Client: The target is a DUF3224 domain-containing protein: MKFTQPFEITKWDQSTYDDADDVELGRATVGKTFADGELVGTSSAELLMVGTPAGPAAYTAVERFTGTLDGREGSFVMVHGASAEETASHGKVVASAGALTGLSGTVLYEHDDQGPRLTLDYELPG

The starting nanobody is: EVQLLESGGGLVQPGGSLRLSCAASGFIFSSFGMSWVRQAPGKGPEWVSGISPVGDNAYYARSVKGRFTISRDNSKNTLYLQMNSLRAEDTAVYYCARHKHLEFFFRSVGDLDYRGQGTLVTVSS

Predicted starting complex, target first:
């Protein structure tokens, strides 16, 4: 099963924890709401990121979604990231619970002038 | 197409205040971090202030911290800069600018992909 769904960013709490040698290391808590598609619910992601004077270099994230996937109630955790050269962020499902137990798949995050969106390519037992 | 239109610049005496606005269109404004950048005559661009996509976190260059306040109204697609206690060295063209990376953004000019035509702020007695 594969779908692409827009989402809204509802929180972005970012700080710098190390800025030695013009290389900035940061962290952020990012909240999202999924309402218009196969996912209905919210997620929270914890990001670690690297910036340079030329701009962002890379980030990595752990993100938990809680809600429903096609009416099945549960949660799942994604890990994802990108380097600055990449036009999209790639990741995978690494844990799940509730009616989503056994969910596996790959995650693609994209942003452009049309806004942010998630593509989930998944399998669910049962 | 992405458009950013700054307004609110003008001539003001030292110690005075101005409020800049930036109207955004052609993109989902609430999904992007935004910044103000200024360029004084004969100088390179200087990052002034930035704000997260939601508007829940704001950042400032040391030269303006405590005097300037960035804000955004995502329902009106508008970015603001309230400038107080203005000084002669604040004289510059001010640009509204969009950060190109949406999953993370940084306090530098290096992460900016679009800017407007600018609005001139002159601080002079």
């Amino acid at each position: 099963m594969k779908f692409t769904q827009p989402f809204e960013i509802t929180k972005w709490d970012q700080s710098t924890y190390d800025d030695a040698d013009d290389v900035e290391l940061g962290r952020a808590t990012v909240g999202k709401t999924f309402a218009d598609g196969e996912l209905v619910g919210t997620s929270s992601a914890e990001l670690l990121m690297v910036g340079t004077p030329a701009g962002p270099a890379a980030y990595t994230a752990v993100e938990r979604f809680t809600g429903t996937l096609d009416g099945r109630e549960g949660s799942f955790v994604m890990v994802h990231g990108a380097s600055a050269e990449e036009t999209a962020s790639h990741g995978k499902v690494v844990a799940s619970a509730g009616a989503l137990t056994g969910l596996s798949g790959t995650v693609l995050y994209e942003h452009d002038d049309q806004g942010p969106r998630l593509t989930l390519d998944y399998e669910l037992p049962g | 197409e992405v458009q950013l239109l700054e307004s609110g610049g003008g001539l003001v005496q030292p110690g005075g205040s101005l409020r800049l606005s930036c109207a955004a269109s052609g993109f989902i404004f609430s999904s992007f971090g935004m910044s103000w950048v200024r360029q004084a005559p004969g100088k390179g661009p200087e990052w002034v202030s930035g704000i997260s996509p939601v508007g829940d976190n704001a950042y400032y260059a040391r030269s303006v911290k405590g005097r300037f306040t960035i804000s955004r109204d995502n329902s009106k697609n508008t970015l603001y800069l309230q400038m107080n206690s203005l000084r002669a060295e604040d004289t510059a063209v001010y640009y509204c600018a969009r950060h190109k990376h949406l999953e993370f953004f940084f306090r530098s000019v290096g992460d900016l992909d679009y800017r407007g035509q600018g609005t001139l702020v002159t601080v002079s007695s």

Consultant: All the structures and binding outcomes here are computed predictions, and none has been measured.

Client: Does L102Y make this binder stickier to the target?

Consultant: No, it is predicted to be less sticky. In CDR3, leucine rests against target H111, while tyrosine also reaches F7, I9, W12 and P116. The wider contact doesn't explain the loss. L102 stays.

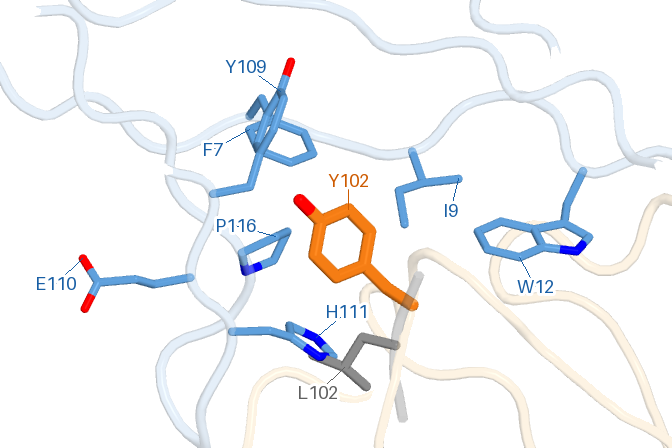
L102Y near target F7, I9, W12, H111 and P116, with the old side chain gray, the new one orange and target residues blue. Here and below, any dashes link polar atoms that lie close in one sampled model; the text follows the consensus of the predictions, so the two can differ.

Client: Is binding worse or better with D111M?

Consultant: Far worse, as modelled. This CDR3 aspartate lies against target P56, and with methionine the binder cannot be placed reliably. The loop may need a short or charged residue here, but that is an inference.

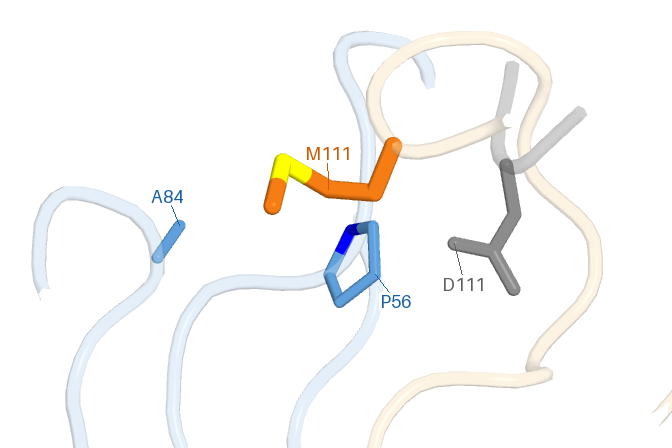
D111M beside target P56 and A84.

Client: Is V54E+F104T likely to make the binder stickier?

Consultant: No, it is expected to be far less sticky. V54 in CDR2 touches target I9, T10 and K11, while F104 in CDR3 covers target M49, P56, A58 and Y59. The variant has no dependable bound structure. Both mutations remove hydrophobic surface, so either could be responsible.

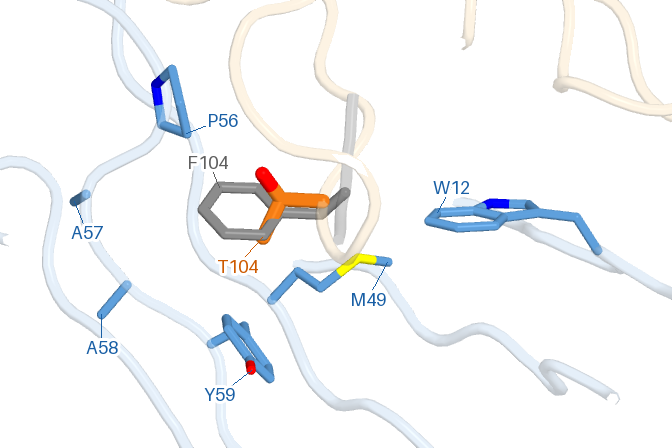
F104T among target M49, P56, A58 and Y59.

Client: I'd welcome your opinion on whether N57S pushes affinity up or down.

Consultant: Up, by prediction. The CDR2 asparagine hydrogen-bonds to target D13 and the backbone of W12. Serine keeps the W12 bond and trades D13 for the Q14 backbone, while binder Y59 gains a bond to the backbone of target S15. The shorter side chain may fit this strand better in this design. The variant becomes the parent for further mutations.

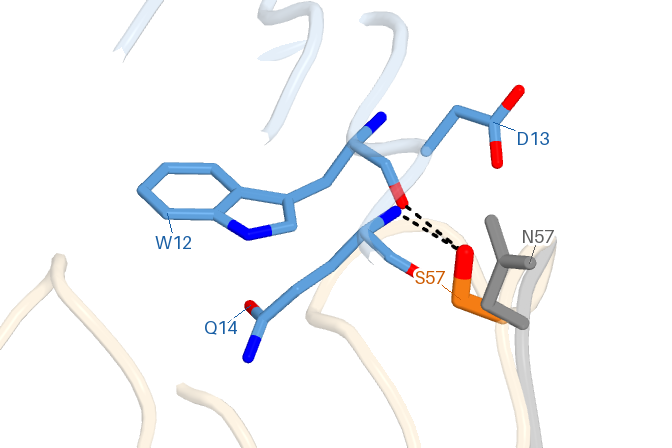
N57S alongside target W12, D13 and Q14.

Client: Is the G110A variant worse at binding than the parent?

Consultant: No, it is computed to be about equivalent. The CDR3 glycine only grazes target P53, A54 and G55, whereas alanine settles against A54. Elsewhere, binder F104 gains packing on target P56 and A58, but hydrogen bonds to target Q14 and S15 disappear. These shifts may cancel, and the parent keeps glycine.

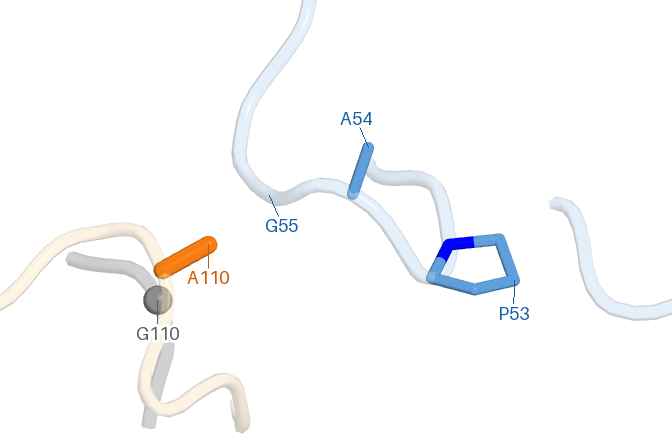
G110A next to target P53, A54 and G55.

Client: Is the F27K variant going to bind worse?

Consultant: Yes, the prediction is worse. F27 in CDR1 leans on target D113, and lysine finds no lasting contact despite its opposite charge. Binder I28 now packs against D113 but loses its backbone hydrogen bond to it. The ring may help position CDR1 for that bond, and it stays.

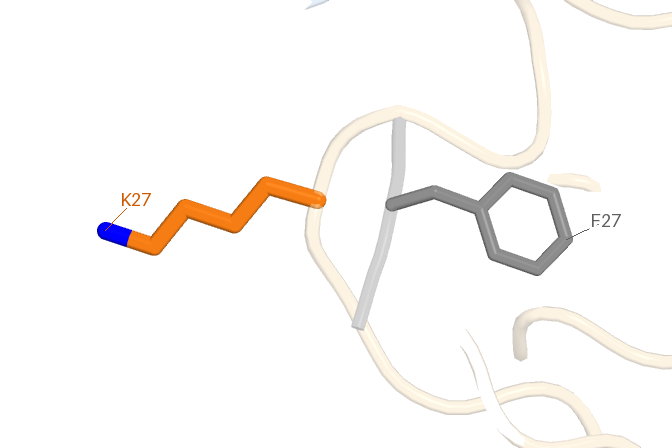
F27K, with the old binder laid onto the new pose and no target residue close enough to draw.

Client: Does F32N+D111W make the binder stickier?

Consultant: No, less sticky in the model. F32 in CDR1 contacts target H111 and D113, while asparagine only brushes H111. Tryptophan at binder position 111 keeps target P56, adds G55 and A84, and hydrogen-bonds to the A54 backbone. Binder H101 loses P56, however, and F104 loses its backbone bond to target Q14. Neither mutation can be blamed alone, and both are dropped.

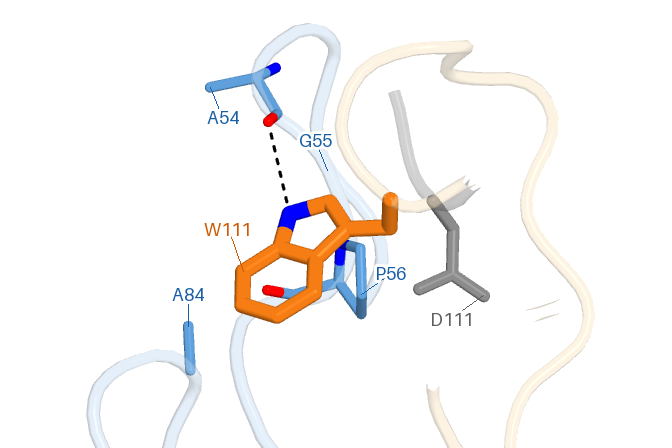
D111W near target A54, G55, P56 and A84.

Client: Is binding worse or better with H101Y+F104K?

Consultant: Predicted binding is worse. Both sit in CDR3. Tyrosine retains histidine's contact with target P56 and adds a hydrogen bond to the A84 backbone. In this parent, F104 bonds through its backbone to target Q14; lysine instead meets target P56 and Y59 and bonds to the S83 backbone. Binder R107 loses its salt bridge to target D19, and S108 its bond to target P53, so rearranging the loop may cost more than it gains.

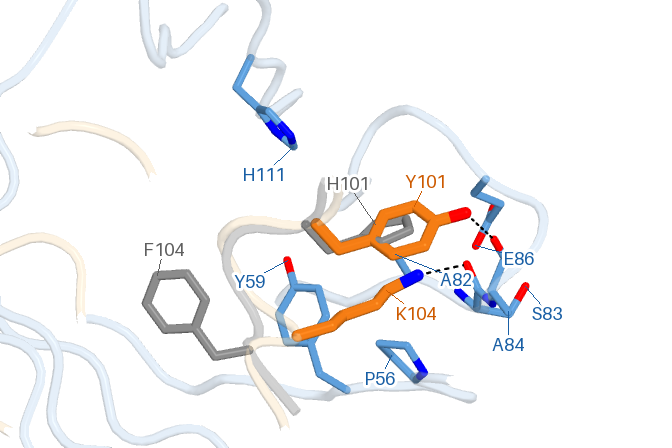
H101Y+F104K near target P56, Y59, S83 and A84, with the old binder laid onto the new pose.

Client: Is L102S likely to make the binder stickier?

Consultant: No, it is predicted to be far less sticky. The parent's leucine lies against target W12 and H111. Serine still touches H111 and hydrogen-bonds to it, but no longer reaches W12, and binder F105 loses target E24 and G51. Since tyrosine also fares worse, a medium-sized hydrophobic side chain seems to suit this spot.

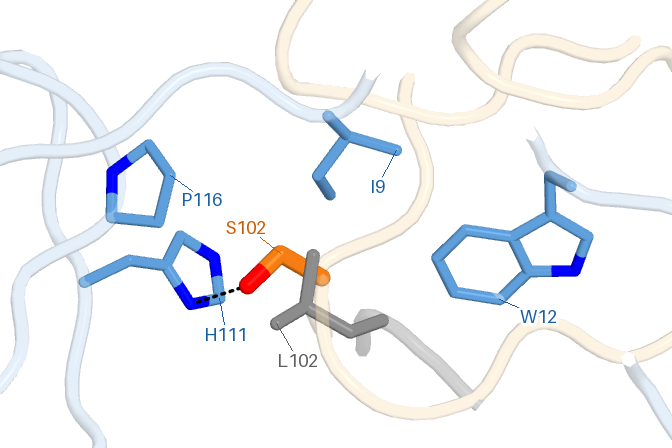
L102S among target I9, W12, H111 and P116.

Client: Would you say R107K+D111L pushes affinity up or down?

Consultant: Sharply down, as computed. R107 in CDR3 forms salt bridges with target D19 and E24, whereas lysine hardly reaches E24. Leucine keeps the aspartate's contact with target P56 and adds G55, but bonds to target Q14 and S15 vanish elsewhere. Arginine's broad charged group may span the acids better, though the earlier D111M result makes losing aspartate a suspect too.

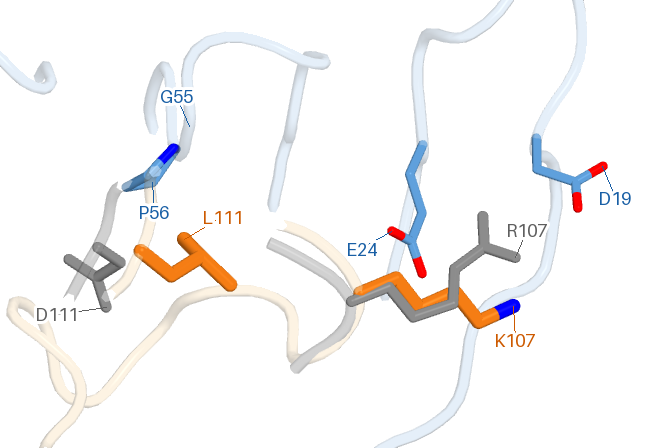
R107K+D111L with target D19, E24, G55 and P56.

Client: Is the G33A+E103F variant worse at binding than the parent?

Consultant: No, it is predicted to be better. Position 33 in CDR1 makes no stable target contact before or after. In CDR3, E103 touches only target Y59, while phenylalanine also meets W12, P56 and A58. A ring plausibly suits this largely nonpolar patch better than a charge, but alanine could contribute indirectly. Both mutations join N57S in the parent.

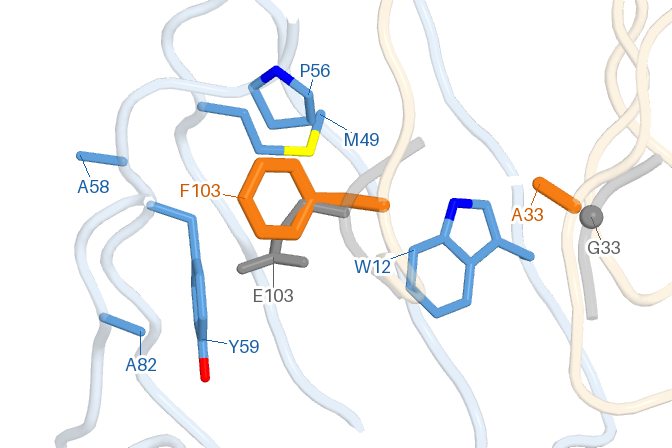
G33A+E103F with target W12, P56, A58 and Y59.

Client: Is the F106R variant going to bind worse?

Consultant: No, it is expected to bind about equally. In this parent, F106 in CDR3 has no consistent target partner. Arginine forms salt bridges with target D19 and E24, while binder S108 loses its bond to the backbone of target P53. That loss, or the cost of taking charges out of water, may offset the gain. F106 stays.

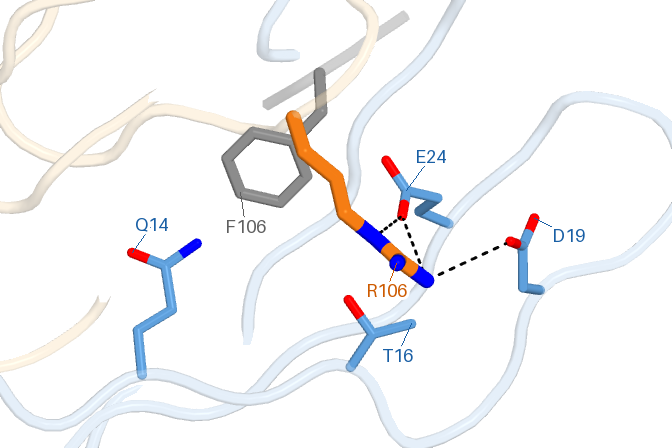
F106R near target Q14, T16, D19 and E24.

Client: Does F27R+R98P make the binder stickier?

Consultant: No, less sticky by prediction. Both original residues engage target D113, F27 by packing and R98, at the base of CDR3, by a salt bridge. Neither replacement holds a contact. Binder I28 again swaps its backbone bond to D113 for packing, and F32 loses target D112 and D113. The hold on this target loop seems to loosen, through either mutation or both.

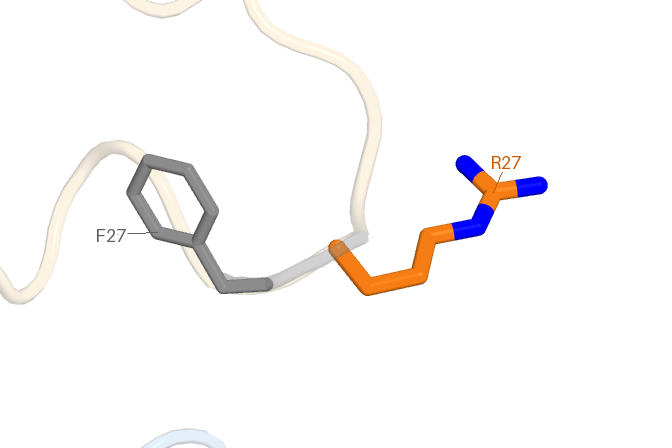
F27R, with the old binder overlaid on the new pose and no target residue near enough to show.

Client: Is binding worse or better with D56N?

Consultant: Worse, as modelled. The CDR2 aspartate rests against target W12 and hydrogen-bonds to its backbone. Asparagine keeps that bond and adds one to D13, but gives up the packing. Binder H101 also gains a bond to the backbone of target A84. The lost packing or charge may outweigh these additions, and D56 stays.

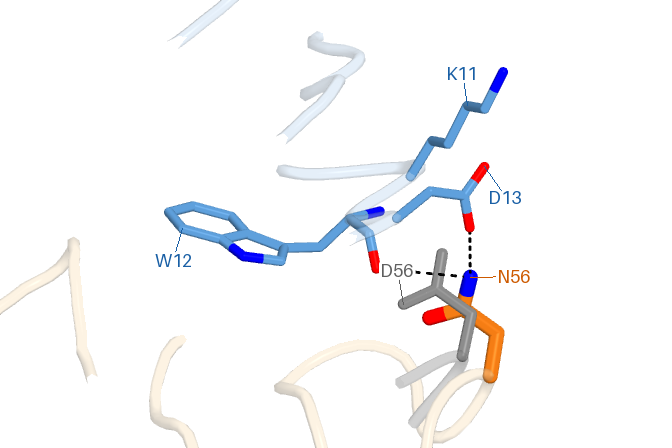
D56N beside target K11, W12 and D13.

Client: Is S57N likely to make the binder stickier?

Consultant: Yes, it is predicted to be stickier, and it is kept. Serine bonds to the backbones of target W12 and Q14; asparagine retains the W12 bond and packs against D13, while binder D56 loses its W12 packing. These contacts don't explain the gain. This reverses N57S, so the preference here apparently depends on the surroundings, which now include G33A+E103F.

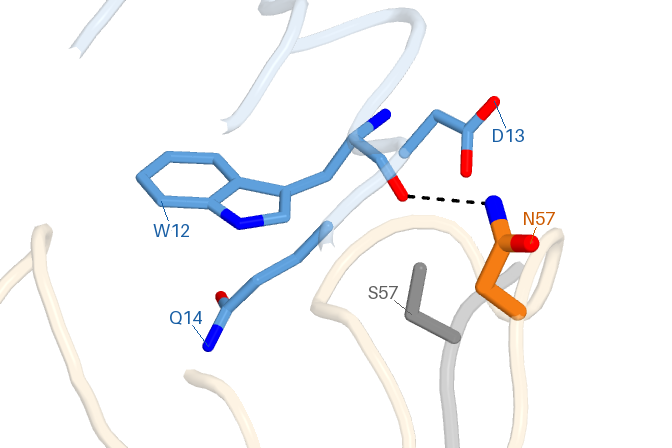
S57N alongside target W12, D13 and Q14.

Client: Which design comes out best overall?

Consultant: The starting nanobody with just G33A+E103F, which has a confidently modelled interface and far better predicted binding than the start: EVQLLESGGGLVQPGGSLRLSCAASGFIFSSFAMSWVRQAPGKGPEWVSGISPVGDNAYYARSVKGRFTISRDNSKNTLYLQMNSLRAEDTAVYYCARHKHLFFFFRSVGDLDYRGQGTLVTVSS

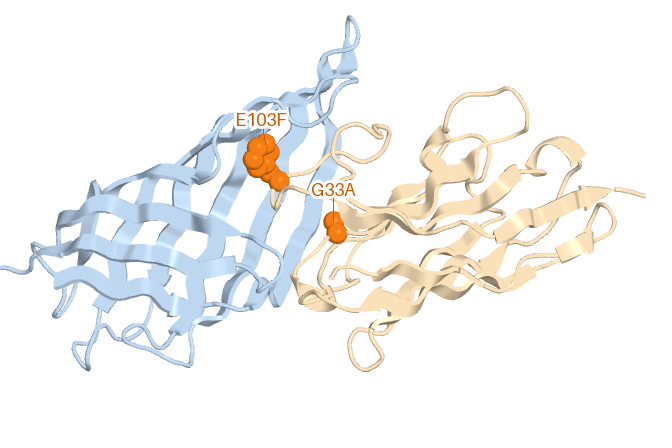
The final complex, with the target pale blue, the binder pale orange and the G33A+E103F side chains as orange spheres.

Client: What does this target want from a binder?

Consultant: The predictions favor a hydrophobic CDR3 center: L102 against target H111, F103 on target P56, A58 and Y59, F104 on target W12, and F105 across target M49 to G51. Those rings change partners between designs, and F103 is supported only together with A33. Around them, the favored design has R107 pairing with target D19 and E24, and D111 beside target P56.

Binder F27, F32, R98 and the I28 backbone hold the target's D113 loop through aromatic packing, a salt bridge and hydrogen bonding. Along the target strand from I9 to Q14, the predictions favor CDR2 keeping nonpolar V54, acidic D56 and a small hydrogen-bonding residue at 57, asparagine in this setting.

They argue against a positive charge at binder position 27, tyrosine or serine at 102, and large hydrophobic residues at 111, although only methionine appears there alone. Avoid trading established packing for extra hydrogen bonds, since more contacts need not mean better predicted binding.